Mutating a 66-residue minibinder against an Acetobacter site-specific integrase

The target is a site-specific integrase from Acetobacter; the sequence may be only one domain of it.

Target sequence: MGIAAAALNWSWKNGEIDKQMPITLPPEGEGRQRIMTIQEIAQLWDADMPPHMRVFVALLIGTVSRPEALLQLTREQCDLTHGIIDLNPPGRERTKKRRPRVPMAHFLRPIIEAAGPGSLITYHGKPIAKINKTWRAVRRNAGLPEEIVPYTIRHTMATELITRGVPDIEVATFMGHAMPNLRTTGRYVHVRPDYLSNARKVIDEIASAIDRAATQSMVNLNMRAIRVLDDHAEGKEPTADAPENLGFLPL
Starting binder: MTPLEKVLRDIREEYPELVGLLSVKQASDDVIVAKLKNQHMRLWVYMILFKYVRKEFGRDLRIRFR

Co-folded model of the target and the binder:
Amino acid sequence: MGIAAAALNWSWKNGEIDKQMPITLPPEGEGRQRIMTIQEIAQLWDADMPPHMRVFVALLIGTVSRPEALLQLTREQCDLTHGIIDLNPPGRERTKKRRPRVPMAHFLRPIIEAAGPGSLITYHGKPIAKINKTWRAVRRNAGLPEEIVPYTIRHTMATELITRGVPDIEVATFMGHAMPNLRTTGRYVHVRPDYLSNARKVIDEIASAIDRAATQSMVNLNMRAIRVLDDHAEGKEPTADAPENLGFLPL
Amino acid sequence: MTPLEKVLRDIREEYPELVGLLSVKQASDDVIVAKLKNQHMRLWVYMILFKYVRKEFGRDLRIRFR
């Protein structure tokens, strides 16, 4: 029964009460704590969905961020040279809902390399403000239960990271939780040169697992890193009088 | 028809609004290069291309924009 576990969790938050007796935590719906399996995420990915929703789902998995942050995310916030995605757009003030700088999951690199200027998630070249109606359609196409919302993917990723041994502090940082100043030791990951590297590695492992579970020939999450450094340009683009369309087939 | 020509056929059928905005070539066995007139559509078009390239080639190719 979920009530007993919720009561213990609430008691721990209140400290001294933990020592005396458990107290009842607020009721929670099973959907709020719903965790997806790898197979369910693959089922979602295999579903028919608009191309911008594929970008949205890939970014949800790879950044573990809140949906609204992804709808605002621009190519300019992504640093391919250093492999960093800064989820906080220029000029946004910090709030309790922090938008961290996270390492770019390797499976996202081909997507970010392909992106044009401005918002990553666009429909006919224009950013979109909401995805709720489209999400419900995609969820239905995937045959997934109604309680599965975009936040379910974020919750699933956080749980998978912890289960696979990523330190809690890395997961909290990736989630954009306020940096704890409650710890005074230098043991935590943010004092190390490779902070968040465990989370990034495990995110890519999870993406690979999803890719292997997906059964449709649509778009897979594991867009395999392509040897970008070995892929030299075909040379400089021709000048104005050169045959710009040489070898190109028009749509 | 070549696989690339089939990709273009598929896209033309589902996304007629891209006619005149997109052209592609196969630069190598593993690389497709695309030209797109509206750069804000890049990632949207990337996902469309990825879908139909996988369908018609039976494997993933690298897609780059010029």

The structures and the binding outcomes below are all computed, so treat them as reasonable guesses from a prediction model, not as measurements.

1. The first design makes one mutation, M47F, in helix 2 of the binder. The predicted effect on binding, judged against the starting design, is neutral, so Met47 stays. Met47 packs against the target's Pro51, Val55 and Ile111. Phe47 keeps all three and adds Trp45 and Arg54. Both side chains are large and hydrophobic, which probably explains why this greasy patch accepts either one.

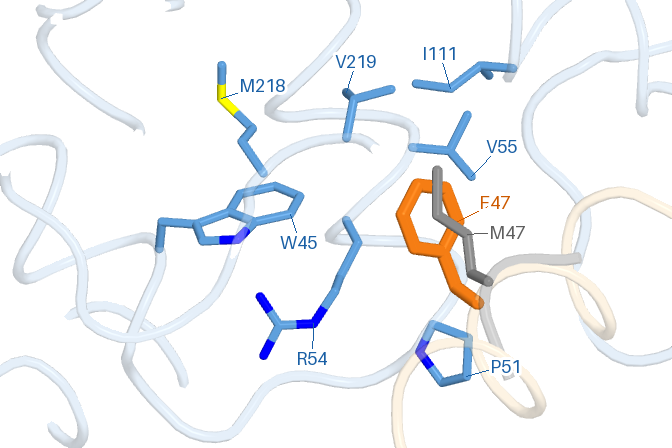
M47F in close-up, with the old side chain in gray, the new one in orange and target residues including Pro51, Val55 and Ile111 in blue. Each close-up shows one of several predicted models, with close polar atoms joined by dashes; some don't hold up in repeat predictions, and the text doesn't count them.

2. Next is K25N, in strand 1 of the binder. Given K25N, the variant is expected to fall far short of the running best in binding the target, and Lys25 is kept. Lys25 lies along the target's Gly247 and Phe248. With Asn25 the model gives no placement it is sure of, so there are no new contacts to compare. A tentative reason is length: Asn is much shorter than Lys and has less chain to lay over Phe248.

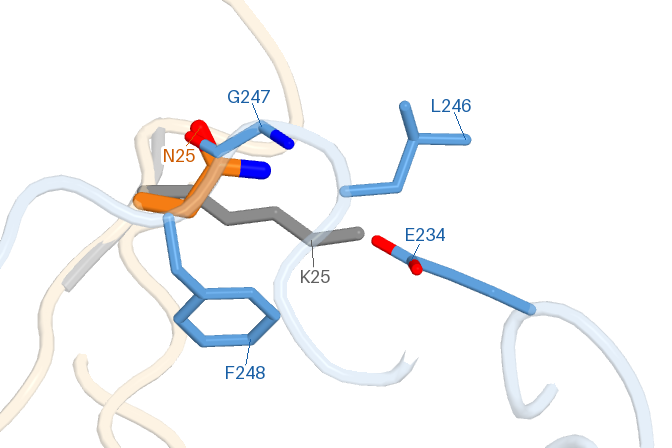
K25N laid onto the earlier design's pose, near the target's Glu234, Leu246, Gly247 and Phe248.

3. This design carries V19I, in the loop after helix 1. The V19I variant should bind the target about as well as the running best, by prediction, and Val19 stays. Either side chain rests on the target's Leu251, and the binder's Phe50 picks up a contact with Asn220. Ile is just one carbon larger than Val and equally hydrophobic, so a small difference is what one would expect.

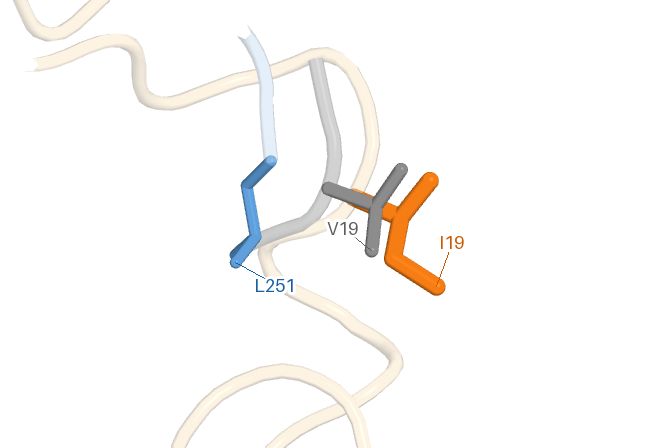
V19I in close-up beside the target's Leu251.

4. The mutation here is Q39P, in the loop leading into helix 2. Its predicted effect on binding, judged against the running best, is an improvement, and Pro39 is carried forward. The direct contact hardly changes, since Gln39 and Pro39 both pack against the target's Pro117. The new contacts are farther along: Leu43 reaches Ala114, and Phe50 reaches Met218 and Asn220. Proline restricts the backbone, so it may hold the loop in a shape that suits the start of helix 2, though the contacts alone can't prove that.

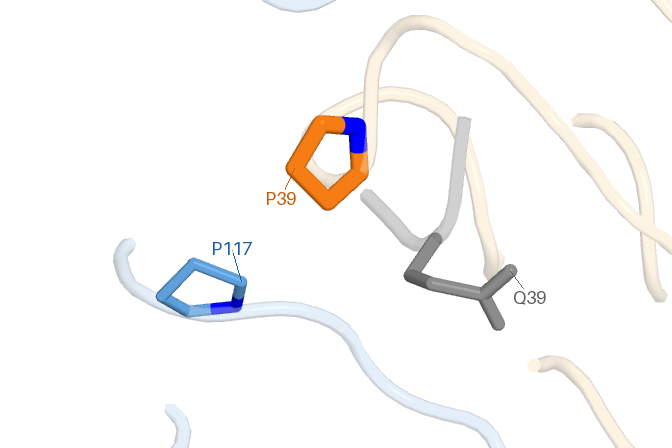
Q39P in close-up beside the target's Pro117.

5. A34G changes a residue in strand 2 of the binder. Given A34G, the variant is expected to fall far short of the running best in binding the target, so Ala34 stays. Ala34 makes only slight contact with the target's Phe248, and the model has no trustworthy pose for the Gly34 version. So little contact is lost that the cause is more likely inside the binder: glycine is more flexible than alanine and may loosen the strand.

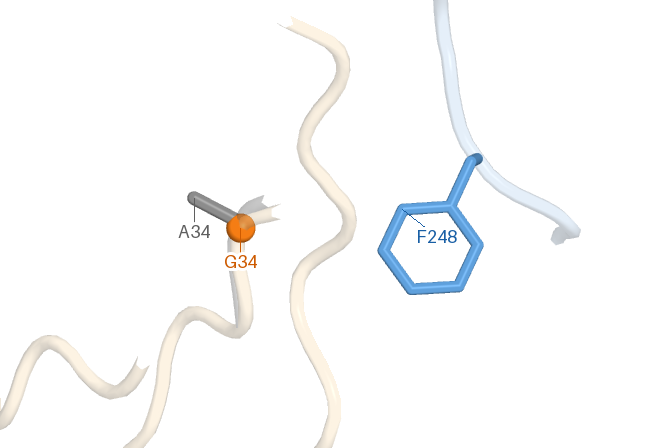
A34G laid onto the earlier design's pose, near the target's Phe248.

6. W44E is in helix 2. The W44E variant should bind the target more tightly than the running best, by prediction, and it becomes the new running best. Trp44 packs against the target's Pro51, His52 and His124. Glu44 gives up that packing but hydrogen-bonds to Thr122 and to the backbone of His124 and Gly125, and also touches Tyr123. Some contacts elsewhere disappear: Met47 with Val219, Phe50 with Asn220, and a salt bridge from Arg54 to Asp211. The likely reason for the gain is polarity, as this stretch of target loop offers hydrogen-bonding groups that a charged side chain can use.

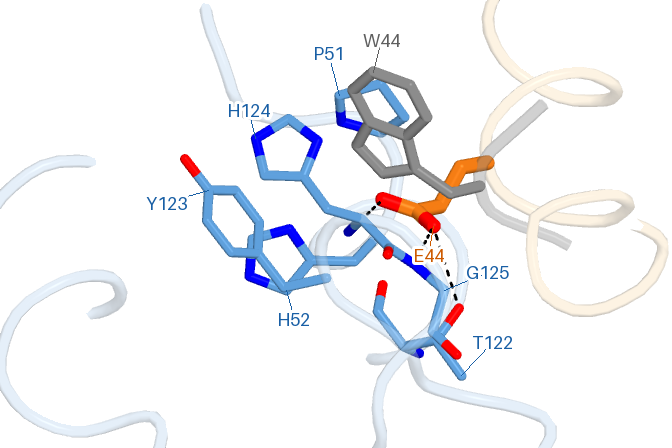
W44E in close-up with the target's Pro51, His52, Thr122, Tyr123, His124 and Gly125.

7. The same position changes again, this time by E44L. The predicted effect on binding, judged against the running best, is a large reduction, and Glu44 is retained. Leu cannot make the side-chain hydrogen bonds that Glu44 makes to Thr122 and to the backbone of His124 and Gly125. That loss is a reasonable explanation, but the model isn't confident where Leu44 sits, so its actual contacts are unknown.

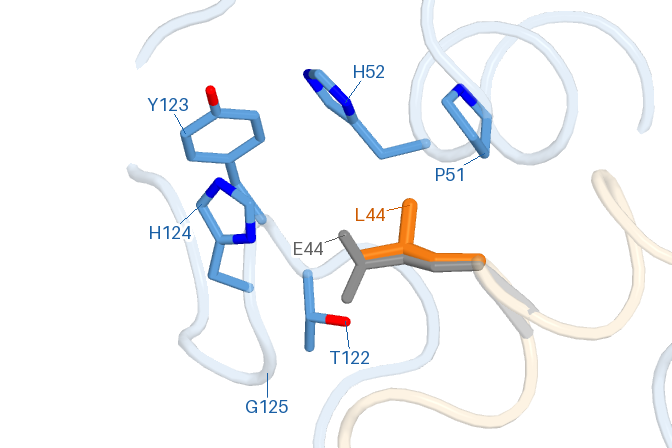
E44L laid onto the earlier design's pose, with the target's Pro51, His52, Thr122, Tyr123, His124 and Gly125.

8. Three mutations come together here: H40L in the loop before helix 2, and L43F and Y46F within the helix. Given H40L, L43F and Y46F, the variant is expected to fall far short of the running best in binding the target. None of the three is kept. His40 uses its side chain to hydrogen-bond to the backbone of Pro117, and its own backbone bonds to Thr122. Leu43 fills a pocket formed by Val55, Ile111, Ala114, Ala115 and Leu120, while Tyr46 packs on Ala114. No reliable pose comes back for the triple mutant. Leu40 certainly can't replace the histidine side chain's hydrogen bond, but this design can't say which mutation does the damage.

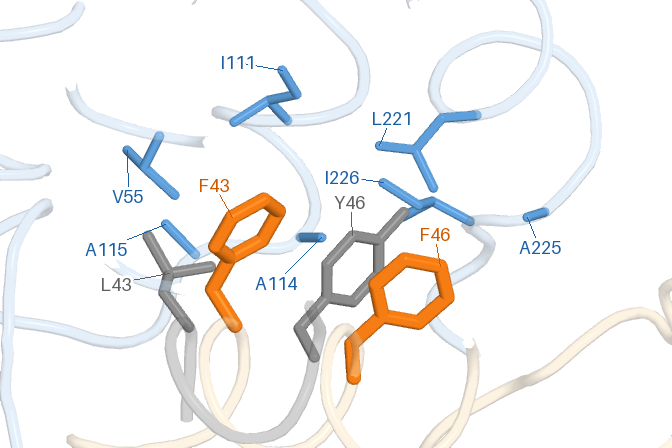
L43F and Y46F in close-up with target residues including Val55, Ile111, Ala114 and Ala115.

9. F65G is in strand 3, near the end of the binder. The F65G variant should bind the target far less tightly than the running best, by prediction, and Phe65 stays. Phe65 packs on the target's Ala114. Gly65 only grazes Ala225, Ile226 and Arg227, and the binder's Arg42 also loses Ala115. The simplest inference is that removing a whole aromatic side chain leaves a hydrophobic gap.

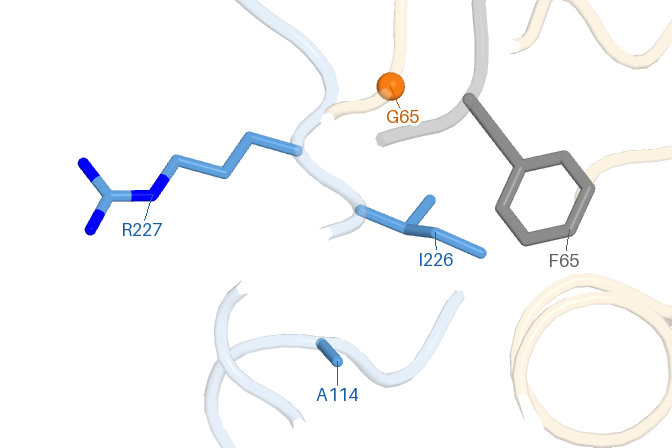
F65G in close-up with the target's Ala114, Ile226 and Arg227.

10. F50Y sits toward the end of helix 2. The predicted effect on binding, judged against the running best, is neutral, so Phe50 is kept. Phe50 packs on the target's Val219 and Asn222. Tyr50 trades both for Asn220, where it packs and also hydrogen-bonds to the backbone. The added hydroxyl's hydrogen bond may roughly pay for the lost packing.

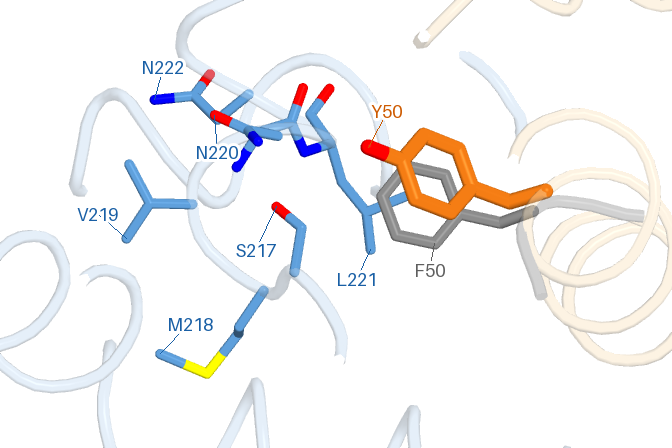
F50Y in close-up with target residues Ser217 through Asn222.

11. Another three mutations arrive together: L8V in helix 1, K35R in strand 2 and F50M in helix 2. Given L8V, K35R and F50M, the variant is expected to surpass the running best in binding the target, and all three are carried forward. Val8 keeps Leu8's contacts with Leu249 and Leu251. Arg35 still packs on Phe248 but loses Lys35's hydrogen bond to Asn245. Met50 keeps Val219 and swaps Asn222 for Met223, a hydrophobic neighbor that suits it. Elsewhere, Arg12 gains a hydrogen bond to the backbone of Pro250, and Lys51 packs on Met218. The gain belongs to the set, as nothing here separates the three.

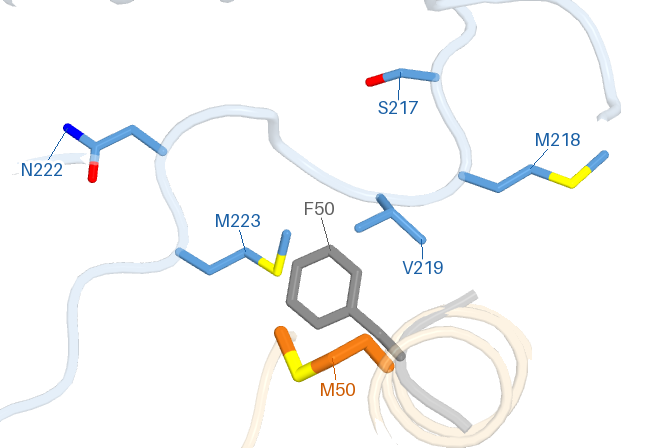
F50M in close-up with the target's Ser217, Met218, Val219, Asn222 and Met223.

12. R62W is in strand 3. The R62W variant should bind the target about as well as the running best, by prediction, and Arg62 stays. Arg62 forms a salt bridge with the target's Glu234. Trp62 loses it and packs on Pro110, Met223 and Ile226 instead. Nearby contacts shift both ways: Tyr46 and Met50 gain some, while Pro39, Met41 and Arg42 each lose one. It looks like an even trade of charge for hydrophobic packing.

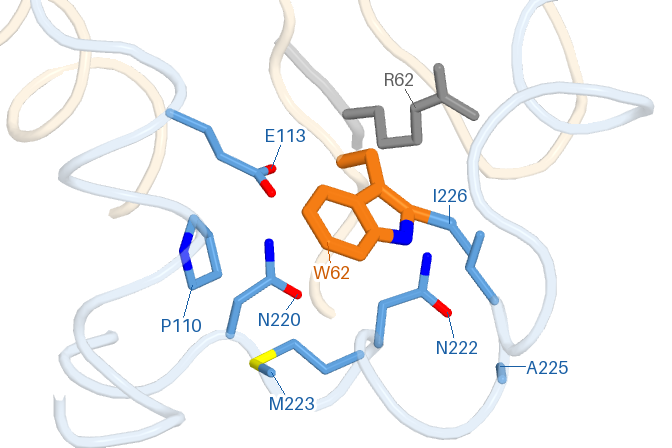
R62W in close-up with target residues including Pro110, Glu113, Met223 and Ile226.

13. K25E returns to strand 1. The predicted effect on binding, judged against the running best, is neutral, and Lys25 remains. Glu25 packs on the same Gly247 and Phe248 as Lys25, despite the reversed charge. That suggests the charge matters little here and that the chain lying over Phe248 matters more, which is compatible with the poor forecast for the shorter Asn.

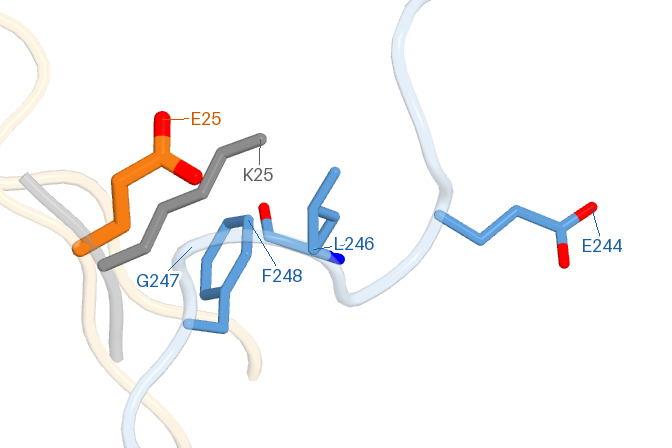
K25E in close-up with the target's Glu244, Leu246, Gly247 and Phe248.

14. R54Q is in helix 2. Given R54Q, the variant is expected to equal the running best in binding the target, so Arg54 is kept. Arg54 hydrogen-bonds to the backbone of Ser217 and to Asn220, and packs on Met218. Gln54 holds on to the Ser217 bond only. Other residues rearrange: Tyr46, Arg62 and Phe65 gain contacts with Ile111, Glu113 and Ala114, while Arg42 and Lys51 lose polar ones with Ala115 and Asp48. Gln is still polar, and the bond it preserves may be the one that counts.

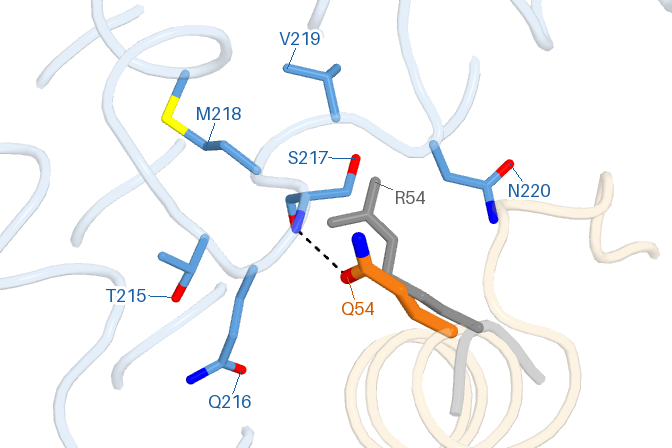
R54Q in close-up with target residues Thr215 through Asn220.

15. L43F now appears alone, in helix 2. The L43F variant should bind the target far less tightly than the running best, by prediction, and Leu43 stays. Phe43 keeps Val55, Ile111 and Ala114 and adds Met223, but loses Ala115 and Leu120. Around it, Tyr15, Arg42 and Tyr46 each lose a target contact, and Phe65 gains Val228. The bulkier ring probably fits this pocket poorly. This also shows that L43F alone is enough for a large predicted loss, though H40L and Y46F from design 8 remain unjudged.

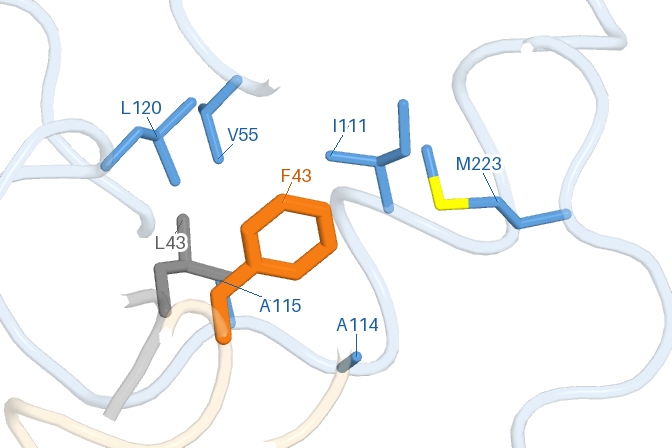
L43F in close-up with the target's Val55, Ile111, Ala114, Ala115, Leu120 and Met223.

16. K25R is another change in strand 1. The predicted effect on binding, judged against the running best, is neutral, and Lys25 is retained. Arg25 packs on Gly247 and Phe248 just as Lys25 does, and the only listed loss is Lys51's contact with Met218. Both side chains are long and positively charged, so similar behavior is unsurprising.

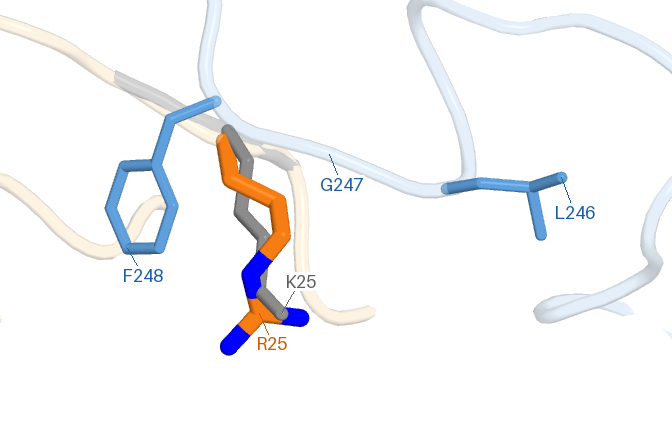
K25R in close-up, with the old binder laid onto the new pose, near the target's Leu246, Gly247 and Phe248.

17. L18K is in the loop after helix 1. Given L18K, the variant is expected to fall short of the running best in binding the target, and Leu18 stays. Leu18 only brushes the target's Leu251, and Lys18 only brushes His124. The neighbors change more: Glu17 loses His124, and Val19 and Leu22 both lose Leu251. Leu21 gains Leu251, and Arg42 gains a salt bridge with Asp230 and a hydrogen bond to the backbone of Ala114. A charged side chain probably suits this greasy corner less well than leucine.

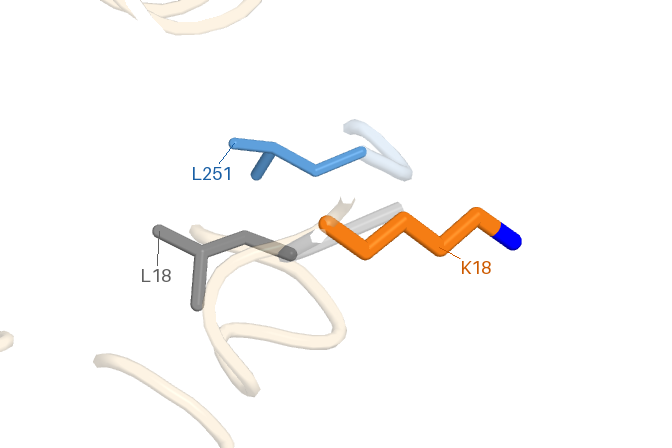
L18K in close-up beside the target's Leu251.

The overall best is design 11, which carries Q39P, W44E, L8V, K35R and F50M. It is predicted to bind far better than the starting design.

Final binder: MTPLEKVVRDIREEYPELVGLLSVKQASDDVIVARLKNPHMRLEVYMILMKYVRKEFGRDLRIRFR

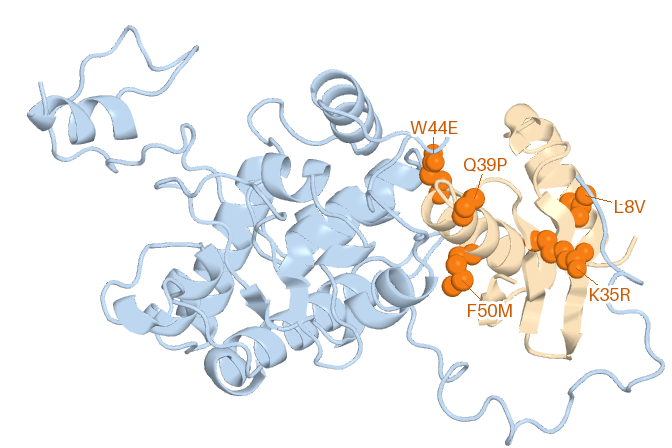
The whole final complex, with the target in pale blue, the binder in pale orange and the side chains that differ from the start as orange spheres.

So what does this target want from a binder? The predictions favor a hydrophobic face along the target's Phe248, Leu249 and Leu251. Leu4, residue 8, Ile11, Val19 and Leu22 supply it, and Val or Ile serves equally at 19. Position 25 wants a chain long enough to cover Phe248, whether Lys, Arg or Glu; avoid Asn. Keep Leu rather than Lys at 18, and Ala rather than Gly at 34.

Helix 2 needs more precision. Leu43 belongs in the pocket between Val55 and Leu120, and Phe is a poor substitute there, while position 47 takes Met or Phe. Position 44 faces a polar loop and favors Glu over both Trp and Leu. Pro at 39 is favored over Gln. Keeping His40 is sensible for its hydrogen bonds, though its replacement was only tried alongside two other mutations.

The edges are more forgiving. Arg or Gln works at 54, Arg or Trp at 62, and Phe or Tyr at 50, with Met there favored only as part of a set. Phe65 shouldn't be cut back to Gly. In short, the predictions favor matching grease to grease, placing hydrogen-bonding groups at the Thr122 to Gly125 loop, and not overfilling the Leu43 pocket.